Side-chain changes in a minibinder against an anti-sigma factor antagonist

The surface covered by the binder was a largely helical face of an anti-sigma factor antagonist from Chlamydiaceae. It offered a stretch of aliphatic and aromatic side chains, accompanied by polar groups that included an arginine, a histidine and several glutamines. All structures and outcomes described here were computed, and remain plausible predictions that no measurement has verified.

Target sequence: MSDIQKEEHGSTTIFHLHGKLDGISSPEVQENISQSLAAGSKNIILDCAHLDYMSSAGIRVLLQSYHQVGQHSGKIVLTTVPKTIEQTLYVTGFLSYFKIFNTVDEAIQTLNKDGD

Starting binder sequence: NKNPEVDKKQAKKVEKAFGAENFKRLLEDLLESVEELQEQARKSKKDKKAKKEFLEMLEKLEKAIKKALQ

The 70-residue binder initially met this face with its second and third helices. Each round introduced mutations into the baseline, the best binder so far, which at first was the starting design.

Round 1 combined Ser33Pro and Ile65Asn. Ser33, in helix 2, had hydrogen-bonded to target Arg60, while Ile65, in helix 3, had grazed target Thr92. Predicted binding deteriorated sharply. Both new residues packed against the same partners, but the hydrogen bond was gone. Proline lacks a hydroxyl and tends to disrupt helices, a likely cost, although the polar asparagine may also have contributed.

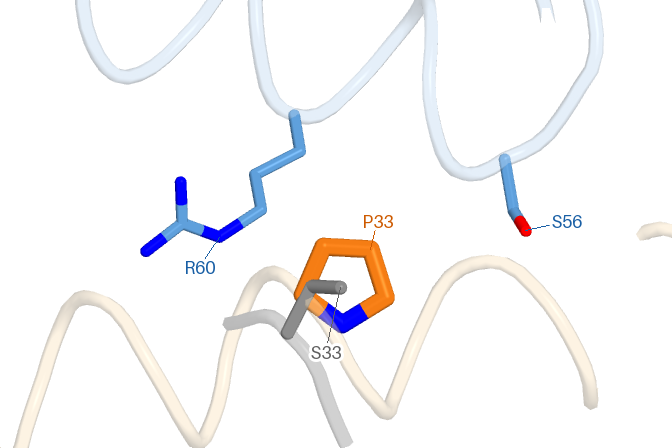
Ser33Pro beside target Ser56 and Arg60, with the old side chain gray, the new one orange and target residues blue. Throughout, dashed lines are the polar contacts of just the one model drawn; the text follows the consensus of the predictions, so the two can differ.

Round 2 paired Pro4Gln, at a helix 1 position without steady contact, with Phe54Asn in helix 3, where the ring had rested on target Leu63 and His67. The pair greatly impaired modelled binding. Asn54 hydrogen-bonded to the histidine but no longer reached the leucine, and packing was lost elsewhere too. A small amide probably could not replace a broad nonpolar ring.

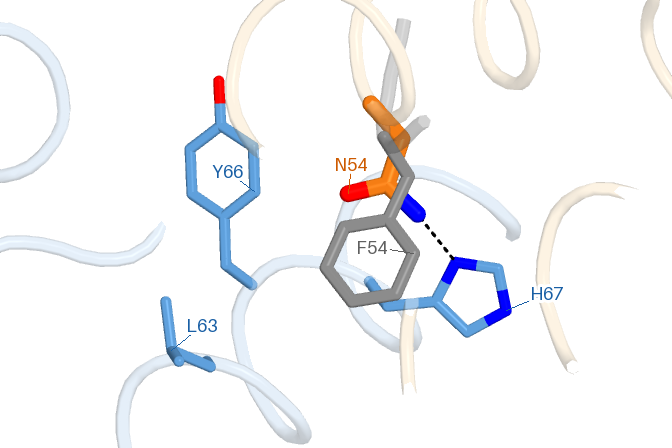
Phe54Asn with target Leu63, Tyr66 and His67.

Round 3 introduced Asp29Leu, Val34Leu and Met57Leu. In helix 2, Asp29 and Val34 had brushed target Ser56 and Leu63, respectively; in helix 3, Met57 had lain against target Tyr66, Tyr97 and Phe98. The set was predicted to hinder binding. Both light contacts stayed light, and Leu57 kept the tyrosines but lost the phenylalanine. Methionine's longer, flexible chain may have fitted this aromatic cluster better.

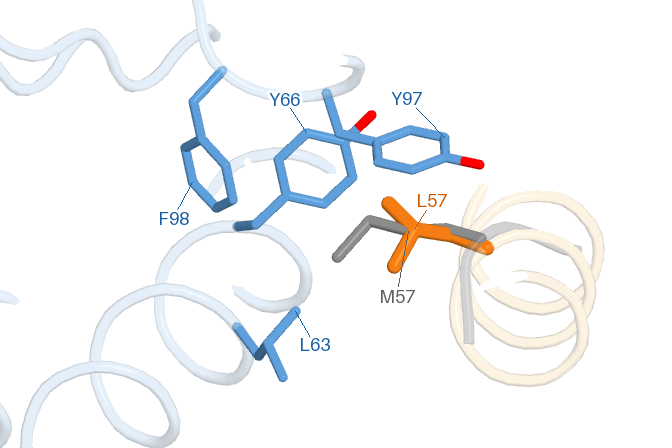
Met57Leu among target Leu63, Tyr66, Tyr97 and Phe98.

Round 4 tested Asn3His, at a loop position with no regular partner, and Leu37Val in helix 2, where leucine had spanned target Arg60, Leu63 and Gln64. The model indicated a weaker interface. Val37 retained only target Leu63, and although two other binder residues gained contacts, these apparently did not offset valine's shorter reach.

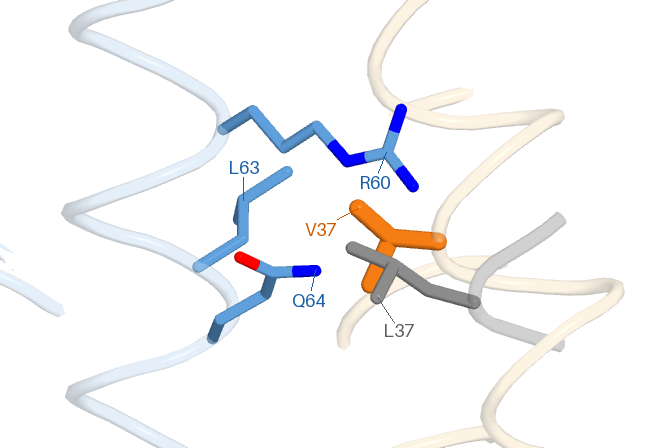
Leu37Val with target Arg60, Leu63 and Gln64.

Round 5 brought Val6Phe in helix 1 and Leu27Asn in helix 2. Val6 had made no lasting contact, and Leu27 had only skimmed target Thr92. Computed binding remained comparable, so the baseline stayed. Phe6 packed on target Val91 and Asn27 remained marginal, while binder Leu30 lost target Phe94. The gain and loss may have cancelled.

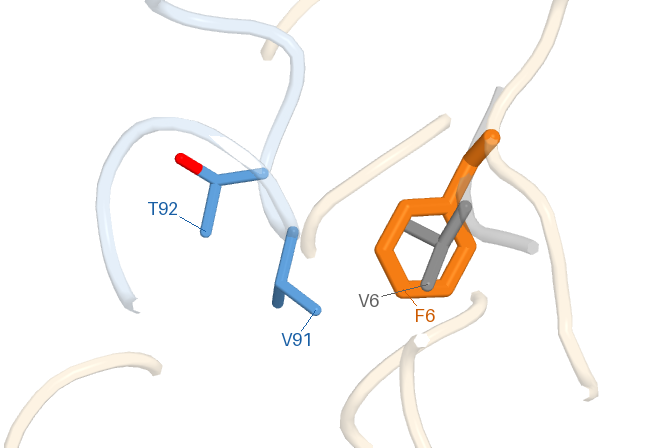
Val6Phe near target Val91 and Thr92, with the old binder laid onto the new pose.

Round 6 combined Val14Ile, at a helix 1 site without steady contact, and Val34Arg, where valine had lightly touched target Leu63. Together they impaired predicted binding. Ile14 reached target Gln87 and Val91, but Arg34 found no stable partner, and nearby contacts shifted. A long, charged side chain beside a nonpolar patch plausibly outweighed the added packing.

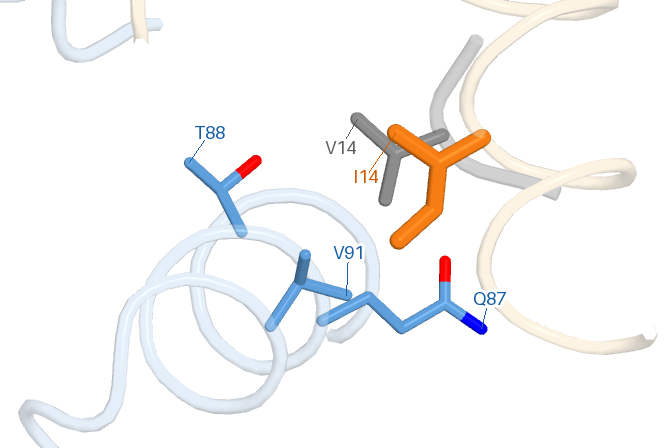
Val14Ile with target Gln87, Thr88 and Val91.

Round 7 placed Leu26Arg and Glu36Lys in helix 2. Leu26 had packed on target Ser55 and Ser56, and Glu36 had formed a salt bridge with target Arg60. The pair severely hindered modelled binding. The binder could not be placed reliably, so its new contacts were unknown. Repulsion between the lysine and the target arginine was a reasonable suspect, as was the loss of the leucine.

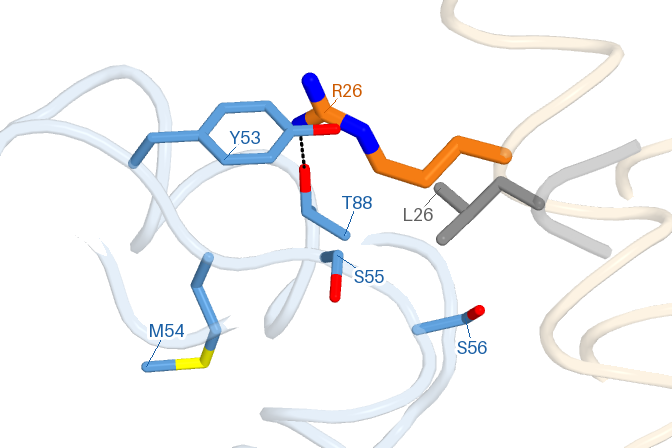
Leu26Arg with target Tyr53, Met54, Ser55, Ser56 and Thr88.

Round 8 joined Gln10Glu, at a helix 1 position lacking a steady partner, to Phe54Leu, which replaced the ring lying on target Leu63 and His67. The model reported a much weaker interface. Binder Glu10 and Ala11 gained target Tyr90 and Val91, respectively, but Leu54 held only the histidine. Nonpolar character alone seemed insufficient at this position.

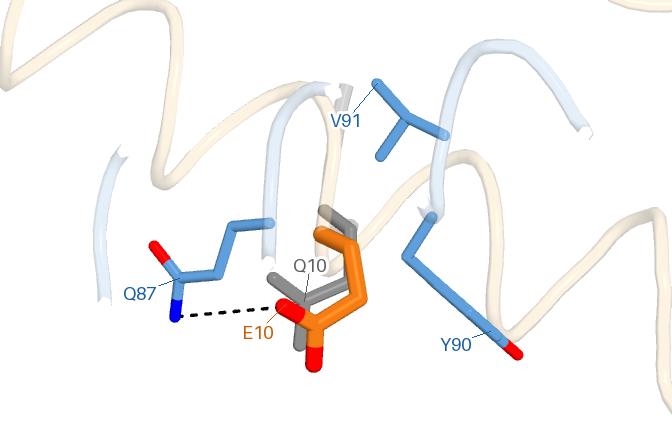
Gln10Glu near target Gln87, Tyr90 and Val91.

Round 9 combined Leu37Asn with Phe54Leu, altering two residues that had shared target Leu63. Predicted binding fell steeply. Asn37 kept only that leucine, Leu54 kept only target His67, and the salt bridge from binder Glu36 to target Arg60 disappeared. Reducing nonpolar surface on both helices probably loosened the center of the interface.

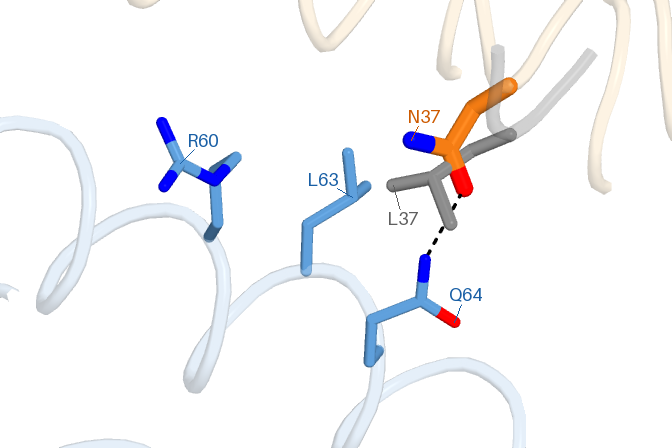
Leu37Asn with target Arg60, Leu63 and Gln64.

Round 10 tested Lys13Leu in helix 1 and Gln40His in helix 2. Lys13 had lacked steady contact, and Gln40 had grazed target Arg60 and Gln64. The mutations had no appreciable effect on computed binding and were not kept. Neither new side chain engaged the target consistently, which suggested that both positions were peripheral.

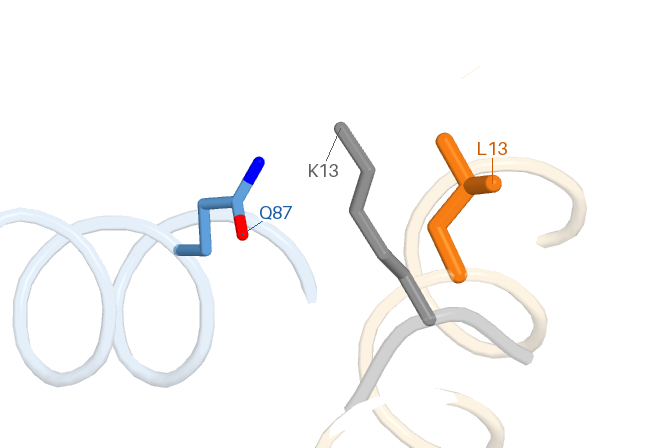
Lys13Leu near target Gln87.

Round 11 made Glu36Asp and Phe54Val, shortening the acid paired with target Arg60 and removing the ring from target Leu63 and His67. This was predicted to hinder binding greatly. Asp36 preserved the salt bridge, whereas Val54 lost target Leu63, as did binder Leu58. The missing ring was again the likelier cause, though the two mutations were not separated.

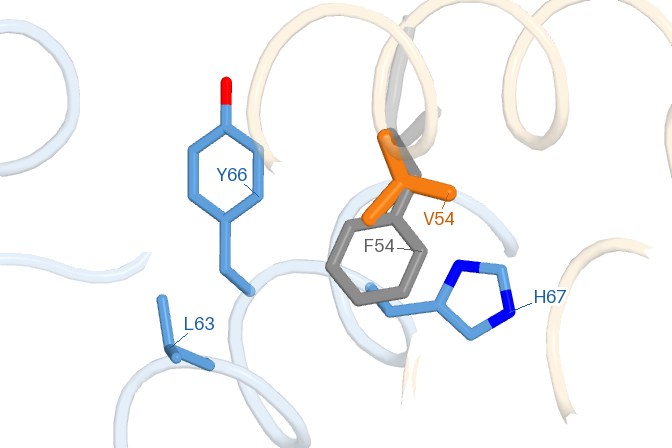
Phe54Val with target Leu63, Tyr66 and His67.

Round 12 altered helix 3 with Met57Phe and Leu61Val. Met57 had touched target Tyr66, Tyr97 and Phe98, and Leu61 had covered target Gly93, Phe94 and Tyr97. In the model, the interface weakened. Phe57 kept the tyrosines but exchanged target Phe98 for Leu63, and Val61 made only glancing contacts. A rigid ring may have suited the cluster less well, and valine is a comparatively poor helix former.

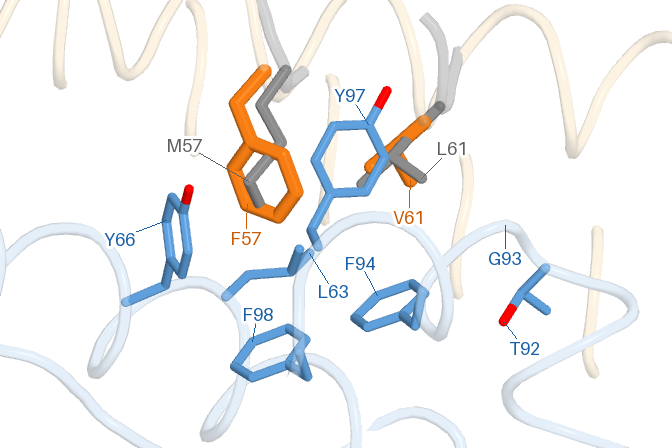
Met57Phe and Leu61Val among target Leu63, Tyr66, Phe94, Tyr97 and Phe98.

Round 13 paired Leu37Ile with Ile65Val. Leu37 had contacted target Arg60, Leu63 and Gln64, and Ile65 had just reached target Thr92. Modelled binding deteriorated greatly. Ile37 lost the glutamine, while Val65 packed on the threonine. Branching next to the backbone may have been awkward at binder position 37, but these modest contact changes did not explain so large a decline.

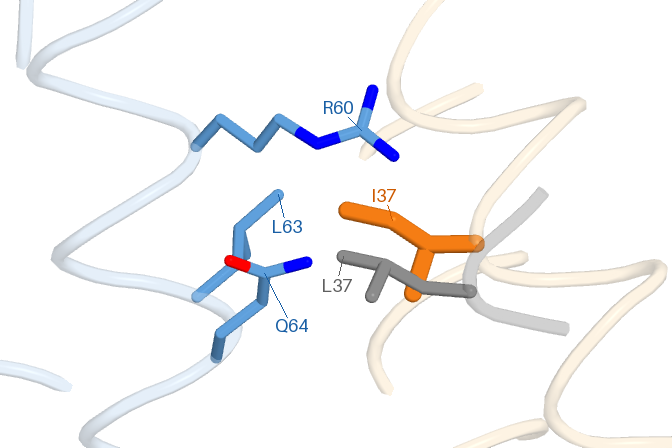
Leu37Ile with target Arg60, Leu63 and Gln64.

Round 14 introduced Glu5Ile, at a helix 1 site with no regular contact, and Leu37Phe, again replacing the leucine on target Arg60, Leu63 and Gln64. They left predicted binding essentially unchanged, and the starting design remained the baseline. Phe37 preserved all three partners, with gains and losses elsewhere, suggesting that a phenyl ring could supply the necessary reach.

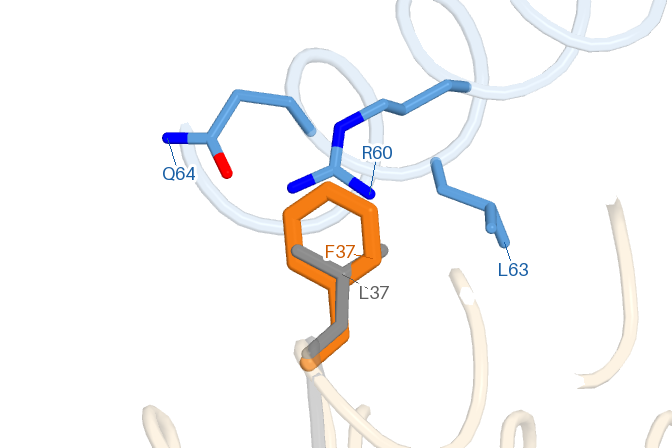
Leu37Phe with target Arg60, Leu63 and Gln64.

Round 15 combined Asp7Glu in helix 1 with Ser44Glu in the loop between helices 2 and 3. Neither original residue had touched the target steadily. The pair helped computed binding and entered the baseline. Glu7 still had no firm partner, but Glu44 packed against target His67 and hydrogen-bonded to it. The longer polar side chain probably supplied the gain, despite some packing lost elsewhere.

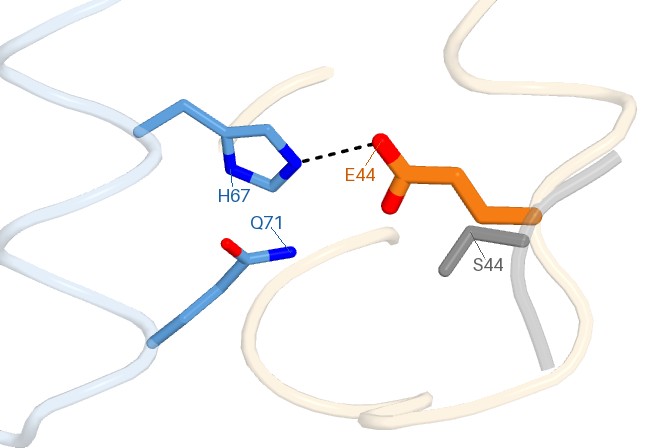
Ser44Glu beside target His67 and Gln71.

Round 16 made Ala50Val and Leu61Gly in helix 3. Ala50 had touched target Gln71, and Leu61 had packed on target Gly93, Phe94 and Tyr97. The model indicated a stronger interface, and both mutations were carried forward. Val50 added target Gly70. Gly61 made little contact, yet binder Val34 and Met57 now reached target Phe94. Removing the leucine may have let its neighbors settle closer, although the valine could also have accounted for the gain.

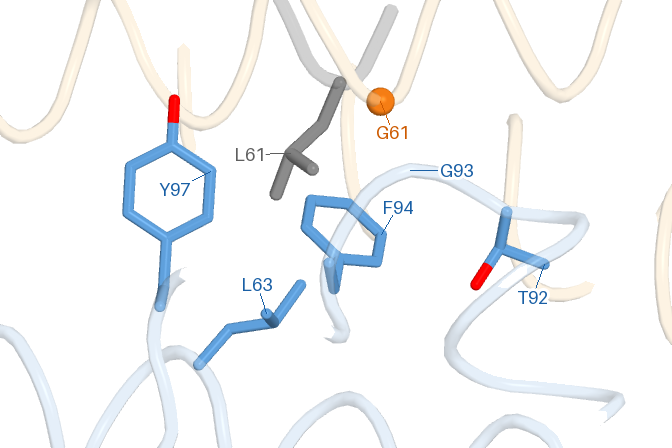
Leu61Gly with target Leu63, Thr92, Gly93, Phe94 and Tyr97.

Round 17 changed helix 2 with Leu26Gln, Leu30Lys and Ser33Asp. In the baseline, Leu26 had rested on target Ser55, Leu30 on target Ile59 and Thr92, and Ser33 on target Arg60. Predicted binding worsened severely. Asp33 formed a salt bridge with the arginine, but Gln26 only brushed target Tyr53, and Lys30 lay against target Ser56, Ile59 and Thr92. Placing a charge against isoleucine and giving up two leucines probably cost more than the salt bridge returned.

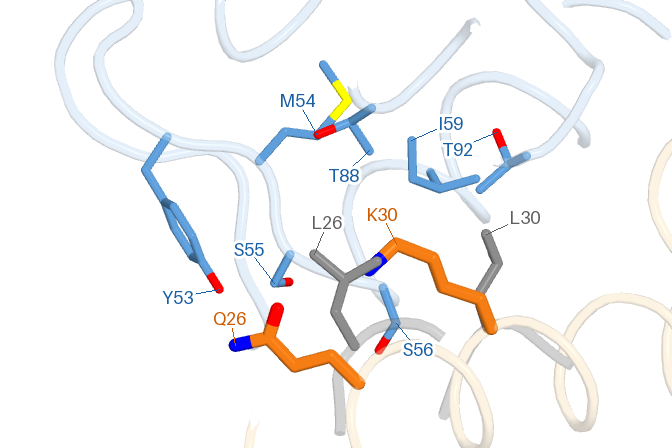
Leu30Lys and Leu26Gln with target Tyr53, Ser55, Ser56, Ile59 and Thr92.

Round 18 tested Leu30Tyr, Leu37Trp and Val50Ser. Leu30 had contacted target Ile59 and Thr92; Leu37, target Arg60, Leu63 and Gln64; and Val50, target Gly70 and Gln71. The set greatly impaired modelled binding. No dependable arrangement of the complex emerged, so contacts could not explain the result. Two bulky rings on one helix face may have crowded the interface.

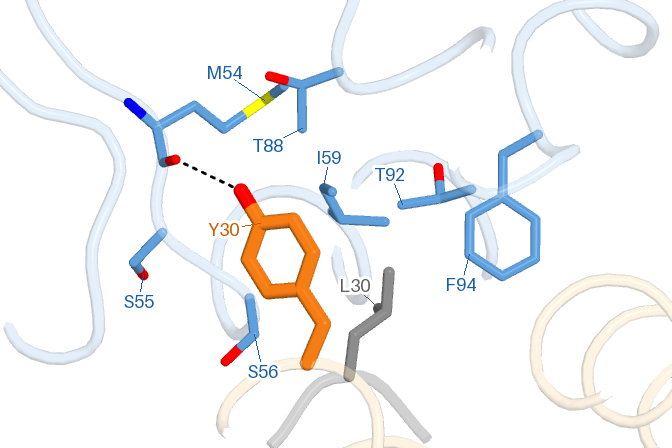
Leu30Tyr with target Met54, Ser56, Ile59, Thr92 and Phe94.

Round 19 combined Lys2Glu in the N-terminal loop with Glu7Val and Phe18Leu in helix 1. Lys2 had lacked a steady partner, Glu7 had grazed target Tyr90, and Phe18 had packed on target Tyr53. The set was predicted to help binding and joined the baseline. Binder Glu2, Val6 and Val7 gathered on target Tyr90, Leu18 kept target Tyr53, and binder Gln10 hydrogen-bonded to target Gln87. Fuller engagement of helix 1 apparently outweighed some lost helix 2 contacts, though no single mutation could be credited.

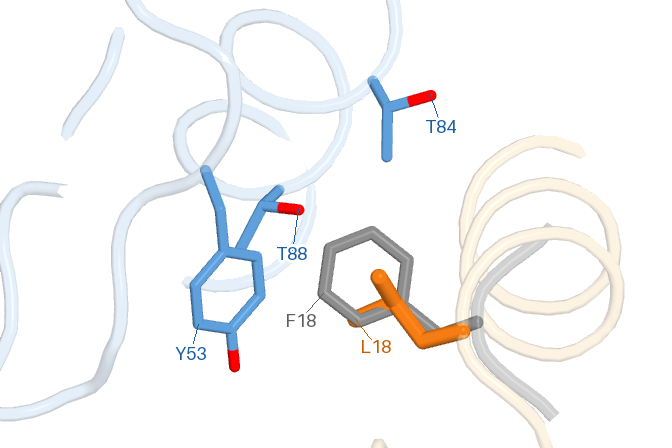
Phe18Leu with target Tyr53, Thr84 and Thr88.

The best design overall was that of round 19, which differed from the start by Lys2Glu, Asp7Val, Phe18Leu, Ser44Glu, Ala50Val and Leu61Gly. Its predicted binding was far better than that of the starting design, and its interface was modelled with confidence.

Final binder sequence: NENPEVVKKQAKKVEKALGAENFKRLLEDLLESVEELQEQARKEKKDKKVKKEFLEMLEKGEKAIKKALQ

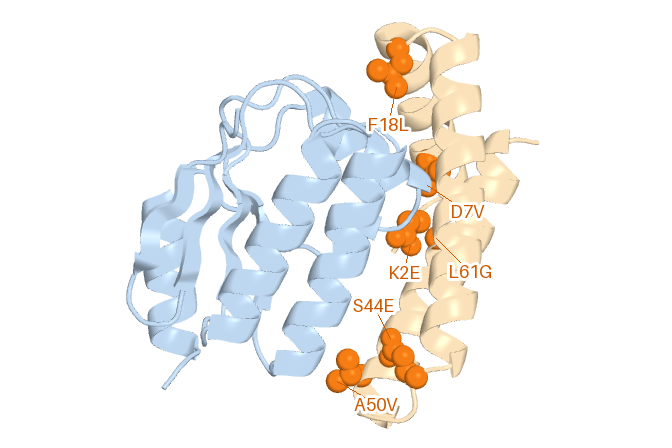
The final complex, with the target pale blue, the binder pale orange and side chains that differ from the start as orange spheres.

Taken together, the predictions favored a nonpolar binder core: Leu30 on target Ile59 and Thr92, leucine or phenylalanine at position 37 on target Arg60 and Leu63, Phe54 across target Leu63 and His67, and a flexible Met57 among the target's aromatic rings. Around it, they favored binder Ser33 and Glu36 beside target Arg60, and Glu44 reaching target His67. Binder Val50 with Gly61 was favored as a pair, as was the combination of Glu2, Val7 and Leu18 against target Tyr90 and Tyr53.

The predictions disfavored designs with smaller residues at binder position 54, short or beta-branched ones at 37, proline at 33, or positive charges at 26, 30, 34 or 36, as well as Tyr30 together with Trp37. Because mutations came in groups, the recurring patterns at binder positions 37 and 54 were the best supported. A new hydrogen bond or salt bridge did not rescue designs that gave up the nonpolar side chains at the center of the interface.